Client: Which surface of this bacterial CBS domain-containing protein does my 65-residue minibinder cover?

Target: MNHLFHTDEEDEERQWLEGMENQDEPEIKEAVRIQDPISKMMMTKPLTIELGTSLRHVLDQMQDHSQNCALVVDNGILTGILTERDILLKITGKGYDFDVSVVDEFMSPNPETLTPEDSLAYALNKMHIGGFRNVPIVDDEHCPVGSIGITDIISIIADYFSTEIINLPPLDKAIDTQRPEGG

Starting binder: QDEREALREALKNPEVQDKLAAPLIMFLIDGTMTPAEFRVEFVDVLAKAIREHLPDEARRRRRRR

Folding the sequences together gives this model.
Amino acid sequence: MNHLFHTDEEDEERQWLEGMENQDEPEIKEAVRIQDPISKMMMTKPLTIELGTSLRHVLDQMQDHSQNCALVVDNGILTGILTERDILLKITGKGYDFDVSVVDEFMSPNPETLTPEDSLAYALNKMHIGGFRNVPIVDDEHCPVGSIGITDIISIIADYFSTEIINLPPLDKAIDTQRPEGG
Amino acid sequence: QDEREALREALKNPEVQDKLAAPLIMFLIDGTMTPAEFRVEFVDVLAKAIREHLPDEARRRRRRR
Repeated sequence: MNHLFHTDEEDEERQWLEGMENQDEPEIKEAVRIQDPISKMMMTKPLTIELGTSLRHVLDQMQDHSQNCALVVDNGILTGILTERDILLKITGKGYDFDVSVVDEFMSPNPETLTPEDSLAYALNKMHIGGFRNVPIVDDEHCPVGSIGITDIISIIADYFSTEIINLPPLDKAIDTQRPEGG
Repeated sequence: QDEREALREALKNPEVQDKLAAPLIMFLIDGTMTPAEFRVEFVDVLAKAIREHLPDEARRRRRRR
């Protein structure tokens, strides 16, 4: 009894459920554009940081720009990546002096990369196999032009299901014993 | 907008990221998950995560009908 009697919401959910049950796997994959190039999708603008930058500045920049990773460059050429996971595992609680320590000491050097022409499917598979949650996107000169993370991919897919998410009934059956719609 | 912000907050938790990423790979890449299983493992989990992070006022509006 998760539904109250509201015709429009129940009709939309019912129609979506029936469509999902009737679709086969290839139609859903095409609808979410998993094979399209990353360049056709919204990419996160990268936060770039020069080699030798103090840890304090890097962490302040990540916070100020709400970025979960920083791409470390040497004169514009990608050299490393520092992620929130790196911060948690390598930095937090260890007693480092953030004004003296530099990003070079904690970054993951020479990270795996993508190009704008790579597909979303390839990006997802690369993250899965390599255990990475964020992958830089570089041009032909190895300069960052973007980044893509697992949260970006989840958000893209979530937009495909946005109507269902918005219109789902309350999860607690104890809220109401009334029949859903029609009654 | 409230839902997108709630998703953004939920995705700060690496356990939520992992819980959502695995069914994406199984369904979209490996082909080892059916559409019905994907609904349960991804879509319903996503919806629950969003609801748990909605502002209290937005949650009240959705619980009332």

Consultant: A largely helical, hydrophobic face, including target L124, I150, I154, I157, F161 and I165, bordered by charged R133, D159 and E164. All structures and outcomes here come from computer prediction, not measurement.

Client: Take binder substitutions L7V/D18N/L28Q/R39I. L7 grazes target S155 and A158, L28 packs against K29 and I34, and D18 and R39 form salt bridges with R133 and E164.

Consultant: The set is predicted to be very harmful, leaving no reliable pose. Removing those charges and making a packing residue polar could each contribute.

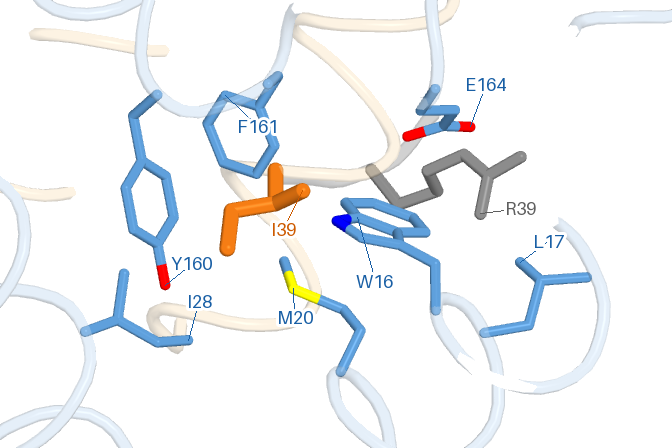
R39I on the earlier pose near target F161 and E164, with old side chains gray, new ones orange and target residues blue. Each close-up shows one of several predicted models, with close polar atoms joined by dashes; the description keeps to bonds found in a majority of the models.

Client: And F38N/L46K/A47G/R65L? In helix 3, F38 meets target F161, L46 meets A158 and I165, and A47 brushes I165. R65 has no steady partner.

Consultant: This too is predicted to be very harmful, with no dependable placement. Polar groups probably suit that oily patch poorly, and glycine can weaken a helix.

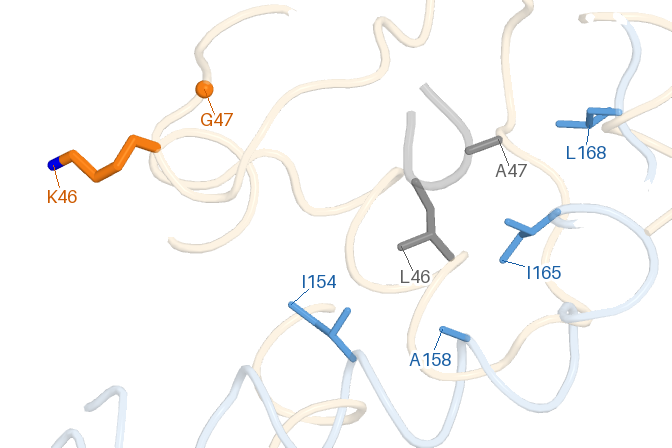
L46K/A47G on the earlier pose, near target A158 and I165.

Client: What about F38Y/V43T/L46A/R51K? Besides the F38 and L46 contacts, V43 rests on target F161 and R51 skims L171.

Consultant: Great harm is predicted, and the pose becomes uncertain. Added hydroxyls and a shortened leucine plausibly erode the hydrophobic packing.

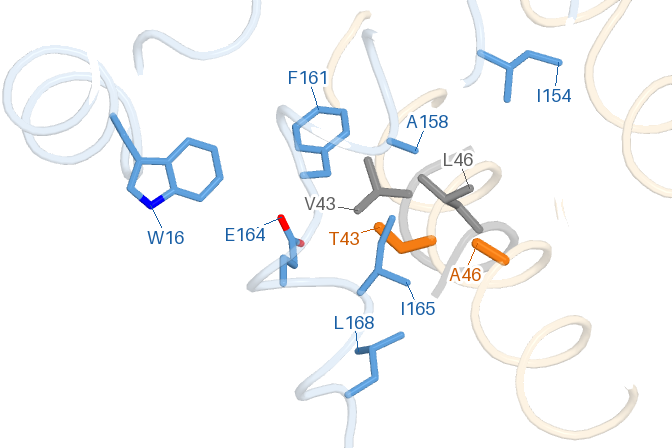
V43T/L46A with target A158, F161 and I165.

Client: How does E3F/L24Y/G31N/R65Y fare? E3 lies against target I166, L24 against I154 and I157, G31 just reaches E25, and R65 is free.

Consultant: It is predicted to be harmful. F3 gains packing, but Y24 trades target I154 for L124 and I153. The binder shifts, and its I25 and I29 lose L124 and A121 respectively, perhaps because tyrosine crowds the interface.

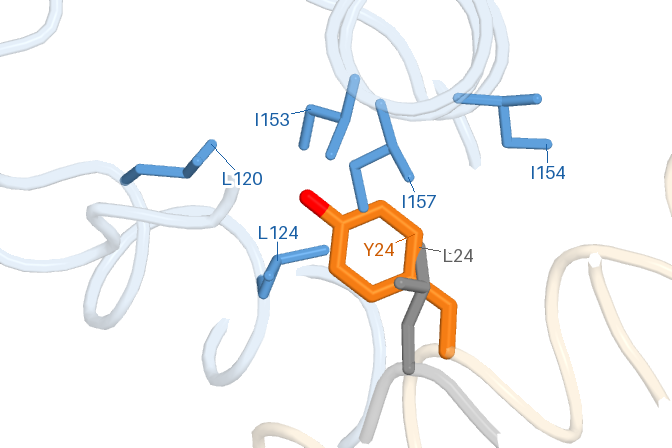
L24Y among target L124, I153, I154 and I157.

Client: L7I/P14R? L7 lightly touches target S155 and A158, and P14, in helix 2, grazes R133.

Consultant: The pair is predicted to be harmful. I7 packs on target A158, but binder L11 loses T151. R14 lies against R133 and near R85, so repulsion between positive charges is a likely cost.

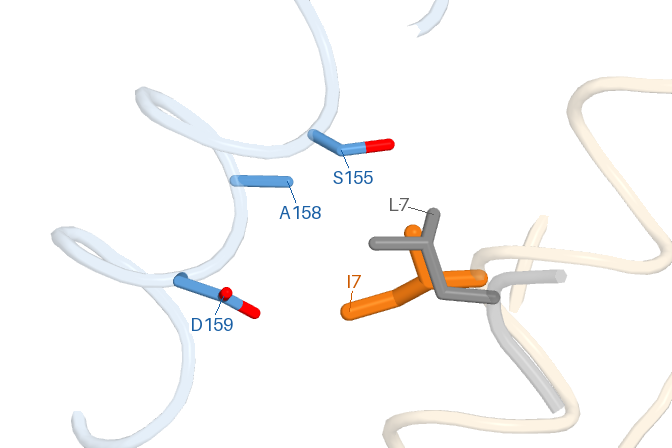
L7I beside target S155, A158 and D159.

Client: Consider D18E/F27K/L28E/R65Q. D18 pairs with target R133, F27 leans on I28, L28 on K29 and I34, and R65 on nothing.

Consultant: No credible pose emerges, and the variant is predicted to be very harmful. Charges at 27 and 28 would face costly burial beside target isoleucines.

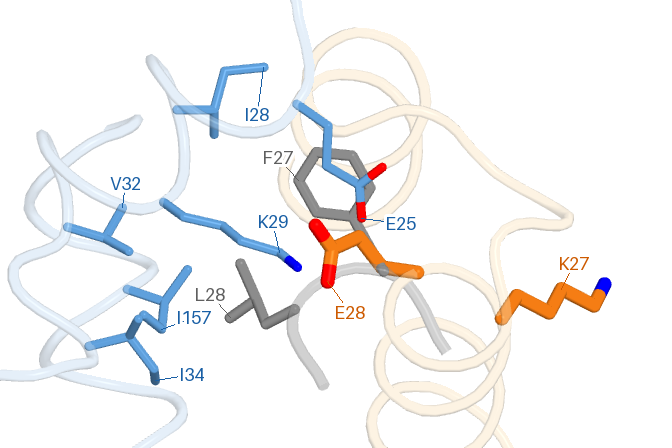
F27K/L28E on the earlier pose, near target I28, K29 and I34.

Client: R39N/V43A replaces the partners of target E164 and F161. What follows?

Consultant: That is predicted to be harmful. The salt bridge goes, A43 has no steady contact, and the shifted binder loses packing at F27, I29 and F42. The shorter side chains probably cannot reach across.

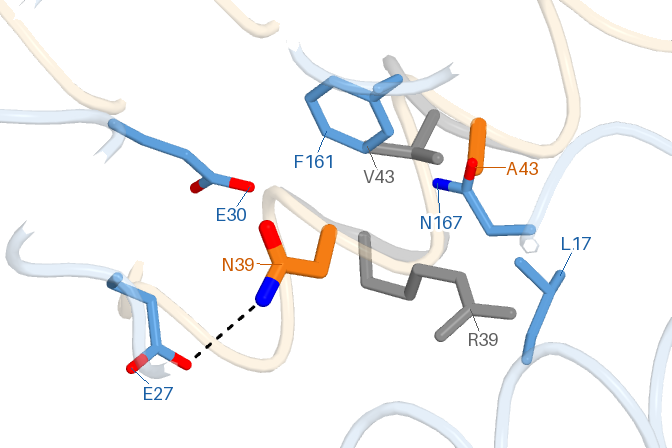
R39N/V43A near target E30 and F161, with the old binder laid onto the new pose.

Client: And L11V/F38R/R39K/L46N? L11 sits on target T151 and I154, F38 on F161, L46 on A158 and I165, while R39 pairs with E164.

Consultant: Severe harm is predicted, without a trustworthy pose. Lysine keeps the charge, but arginine and asparagine likely make poor replacements for the hydrophobic side chains.

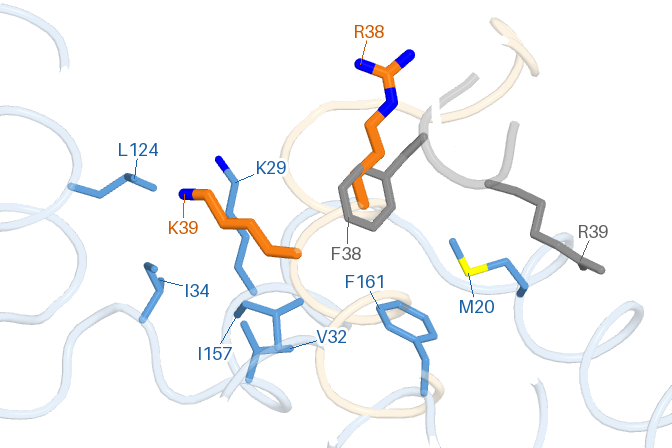
F38R/R39K on the earlier pose, near target I157 and F161.

Client: What of L7K/L28W, where L7 grazes target S155 and A158, and L28 contacts K29 and I34?

Consultant: Together they are predicted to be harmful. K7 forms a salt bridge with target D159, but binder R4 loses its own. W28 reaches V32, I34 and I157, and its bulk may drive the accompanying shift in pose.

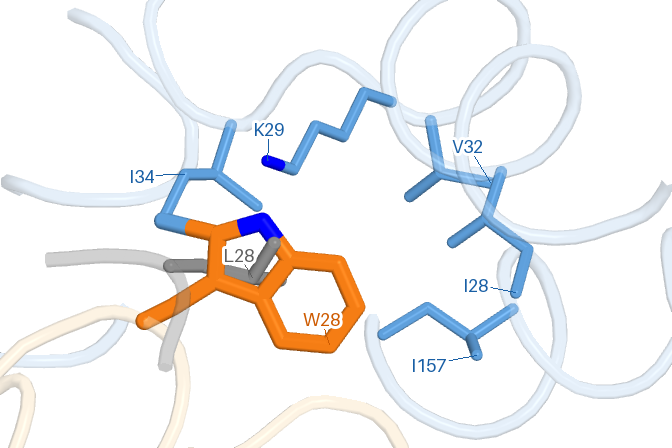
L28W among target V32, I34 and I157.

Client: L24F/L28E alters helix 2, where L24 meets target I154 and I157, and L28 meets K29 and I34.

Consultant: It is predicted to be very harmful, with placement uncertain. A crowding ring, a buried charge or both could be responsible.

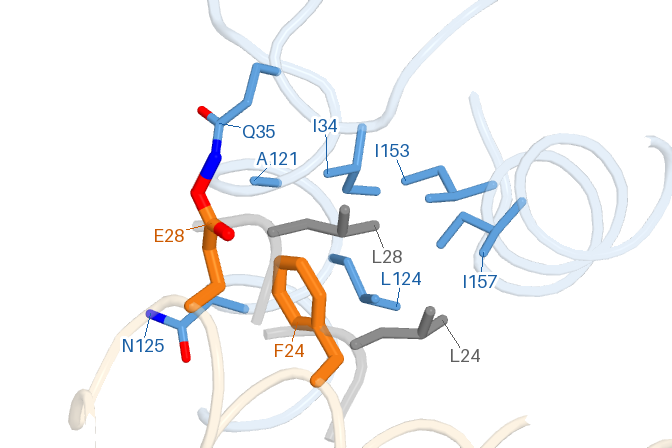
L24F/L28E with target I34, L124 and I157.

Client: And L24F/R39K/R51W/R63P? That changes the same leucine, the partner of target E164, the arginine skimming L171 and an unengaged tail residue.

Consultant: Again the prediction is very harmful, with no settled pose. Every variant with a ring at 24 loses ground, suggesting limited room, though none tests it alone.

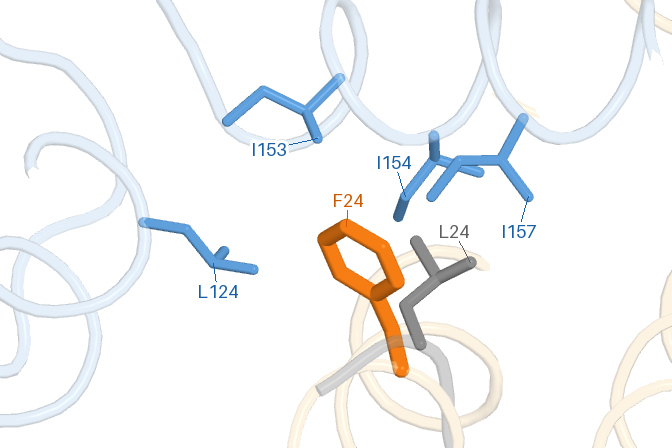
L24F among target L124, I154 and I157.

Client: How about E3Q/I29R/R51E/R62H? E3 contacts target I166, I29 nestles against A121, L124 and N125, and R51 and R62 brush L171 and P170.

Consultant: This is predicted to be very harmful. The binder shifts, and R29 meets target N125 and H128 but abandons A121 and L124. Since the other contacts change little, that lost hydrophobic fit is my main suspect.

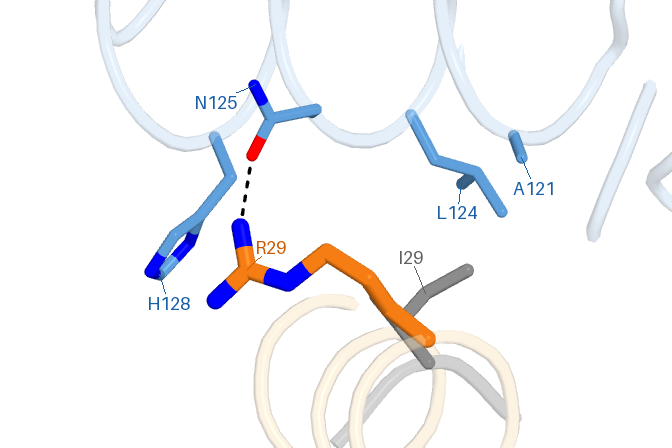
I29R with target A121, L124, N125 and H128.

Client: D18L/F38L/V43M/R63M? D18 pairs with target R133, F38 and V43 flank F161, and R63 is unengaged.

Consultant: Heavy harm is predicted, and no pose is convincing. Leucine cannot form the salt bridge, and hydrophobic side chains of different shape may fit F161 poorly.

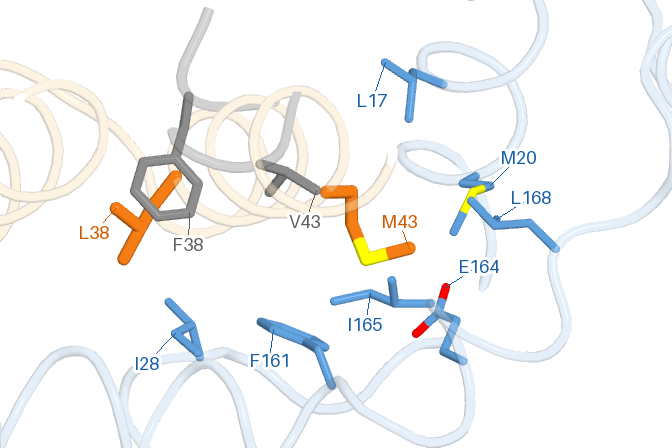
F38L/V43M with target I28, F161 and E164.

Client: Take L7Q/L28F/I29E/F42V. L7 grazes target S155 and A158, L28 meets K29 and I34, I29 meets A121, L124 and N125, and F42 covers I154 and I157.

Consultant: The combination is predicted to be very harmful. In the shifted pose, Q7 hydrogen-bonds to target D159 and F28 adds V32, but E29 loses L124 and V42 scarcely reaches I157. Those losses probably outweigh the gains.

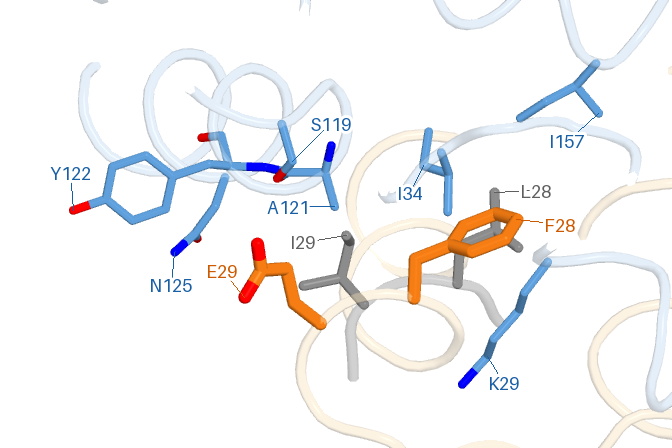
L28F/I29E with target K29, I34, A121 and N125.

Client: What about P14E/D44R? P14 grazes target R133, and D44 has no steady partner.

Consultant: This pair is predicted to be helpful and becomes the best design so far. E14 forms salt bridges with target R85 and R133, while R44 only brushes W16 and L171. The pose shifts, bringing binder R39 against M20 and the backbone of Q23. Charge matching at 14 is the likeliest explanation, consistent with the setback involving arginine there, though neither substitution is isolated.

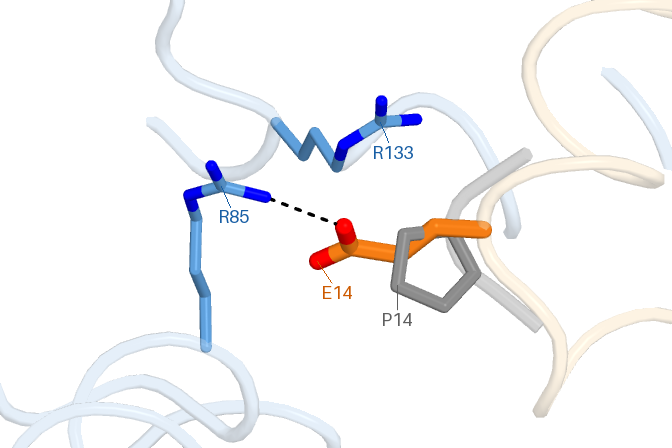
P14E beside target R85 and R133.

Client: On that design, L28F/P35A/K48M/R61E? L28 now contacts target V32, I34 and L124, P35 grazes E25 and I28, and K48 and R61 lack steady partners.

Consultant: These are predicted to be helpful, and all carry forward into the best design so far. F28 packs against target K29, V32 and I34, A35 settles on E25, and binder A47 gains L168. M48 skims K173 and A174, while E61 stays free. Snugger packing may explain it, but L28F also appears in a much poorer variant, so it cannot take sole credit.

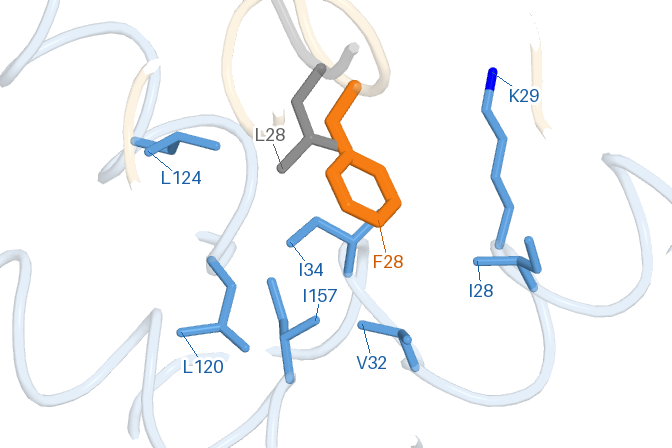
L28F among target K29, V32 and I34.

Client: Then L24M/V43I? L24 lies on target I154 and I157, and V43 now meets W16, M20, F161 and E164.

Consultant: The pair is predicted to be harmless, with no real gain, and is not kept. M24 adds target L124 and I153, while I43 exchanges W16 and M20 for L168. Both sites seem to tolerate these similar aliphatic side chains.

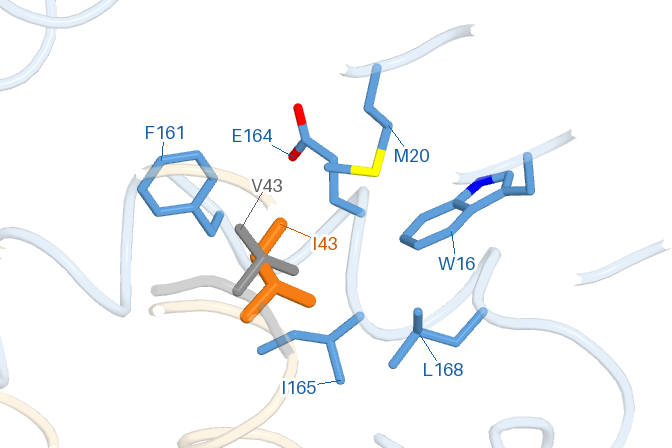
V43I with target F161, E164 and L168.

Client: And R62F/R64M in the tail? R62 brushes target P170, and R64 has no steady contact.

Consultant: Predicted to be harmless but no better, this is also left behind. Neither new residue engages the target. Binder V40 and V43 lose some packing, which these tail contacts do not explain.

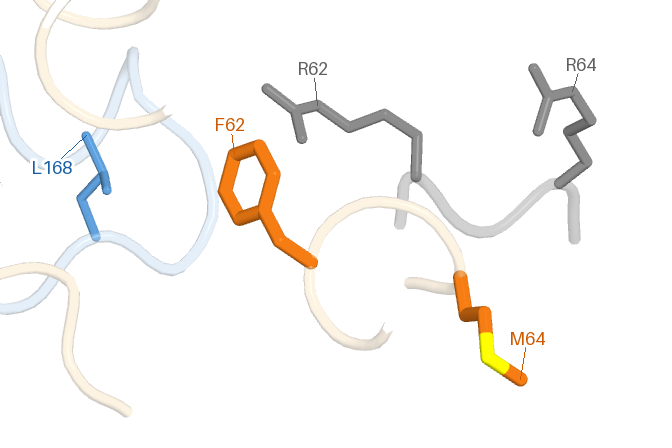
R62F/R64M with target L168, the old binder laid onto the new pose.

Client: Which design is best overall?

Consultant: The one carrying P14E/L28F/P35A/D44R/K48M/R61E, whose modelled interface is confident and improves on the start.

Final binder: QDEREALREALKNEEVQDKLAAPLIMFFIDGTMTAAEFRVEFVRVLAMAIREHLPDEARRERRRR

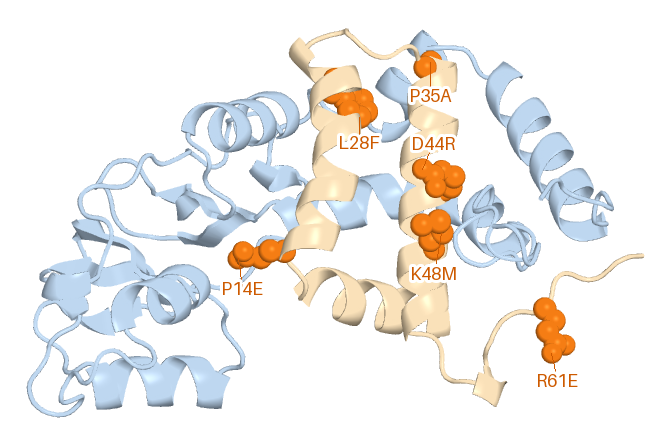
The final complex, target pale blue and binder pale orange, with side chains that differ from the start as orange spheres.

Client: So what does this target want?

Consultant: The predictions favor a hydrophobic core edged with complementary charges. On the binder, that means leucine or methionine at 24 against target I154 and I157, phenylalanine or leucine at 28 by I34, and isoleucine at 29 on L124. Helix 3 supplies F38, F42 and valine or isoleucine at 43 around target F161, plus L46 by I165. At the rim, they favor acidic residues at 14 and 18 facing target R133, and arginines at 4 and 39 facing D159 and E164.

They disfavor charged, polar or much smaller side chains in the core, rings at 24 and a positive charge at 14, while the tail offers little. Because every variant combines substitutions, each single-position preference remains an inference.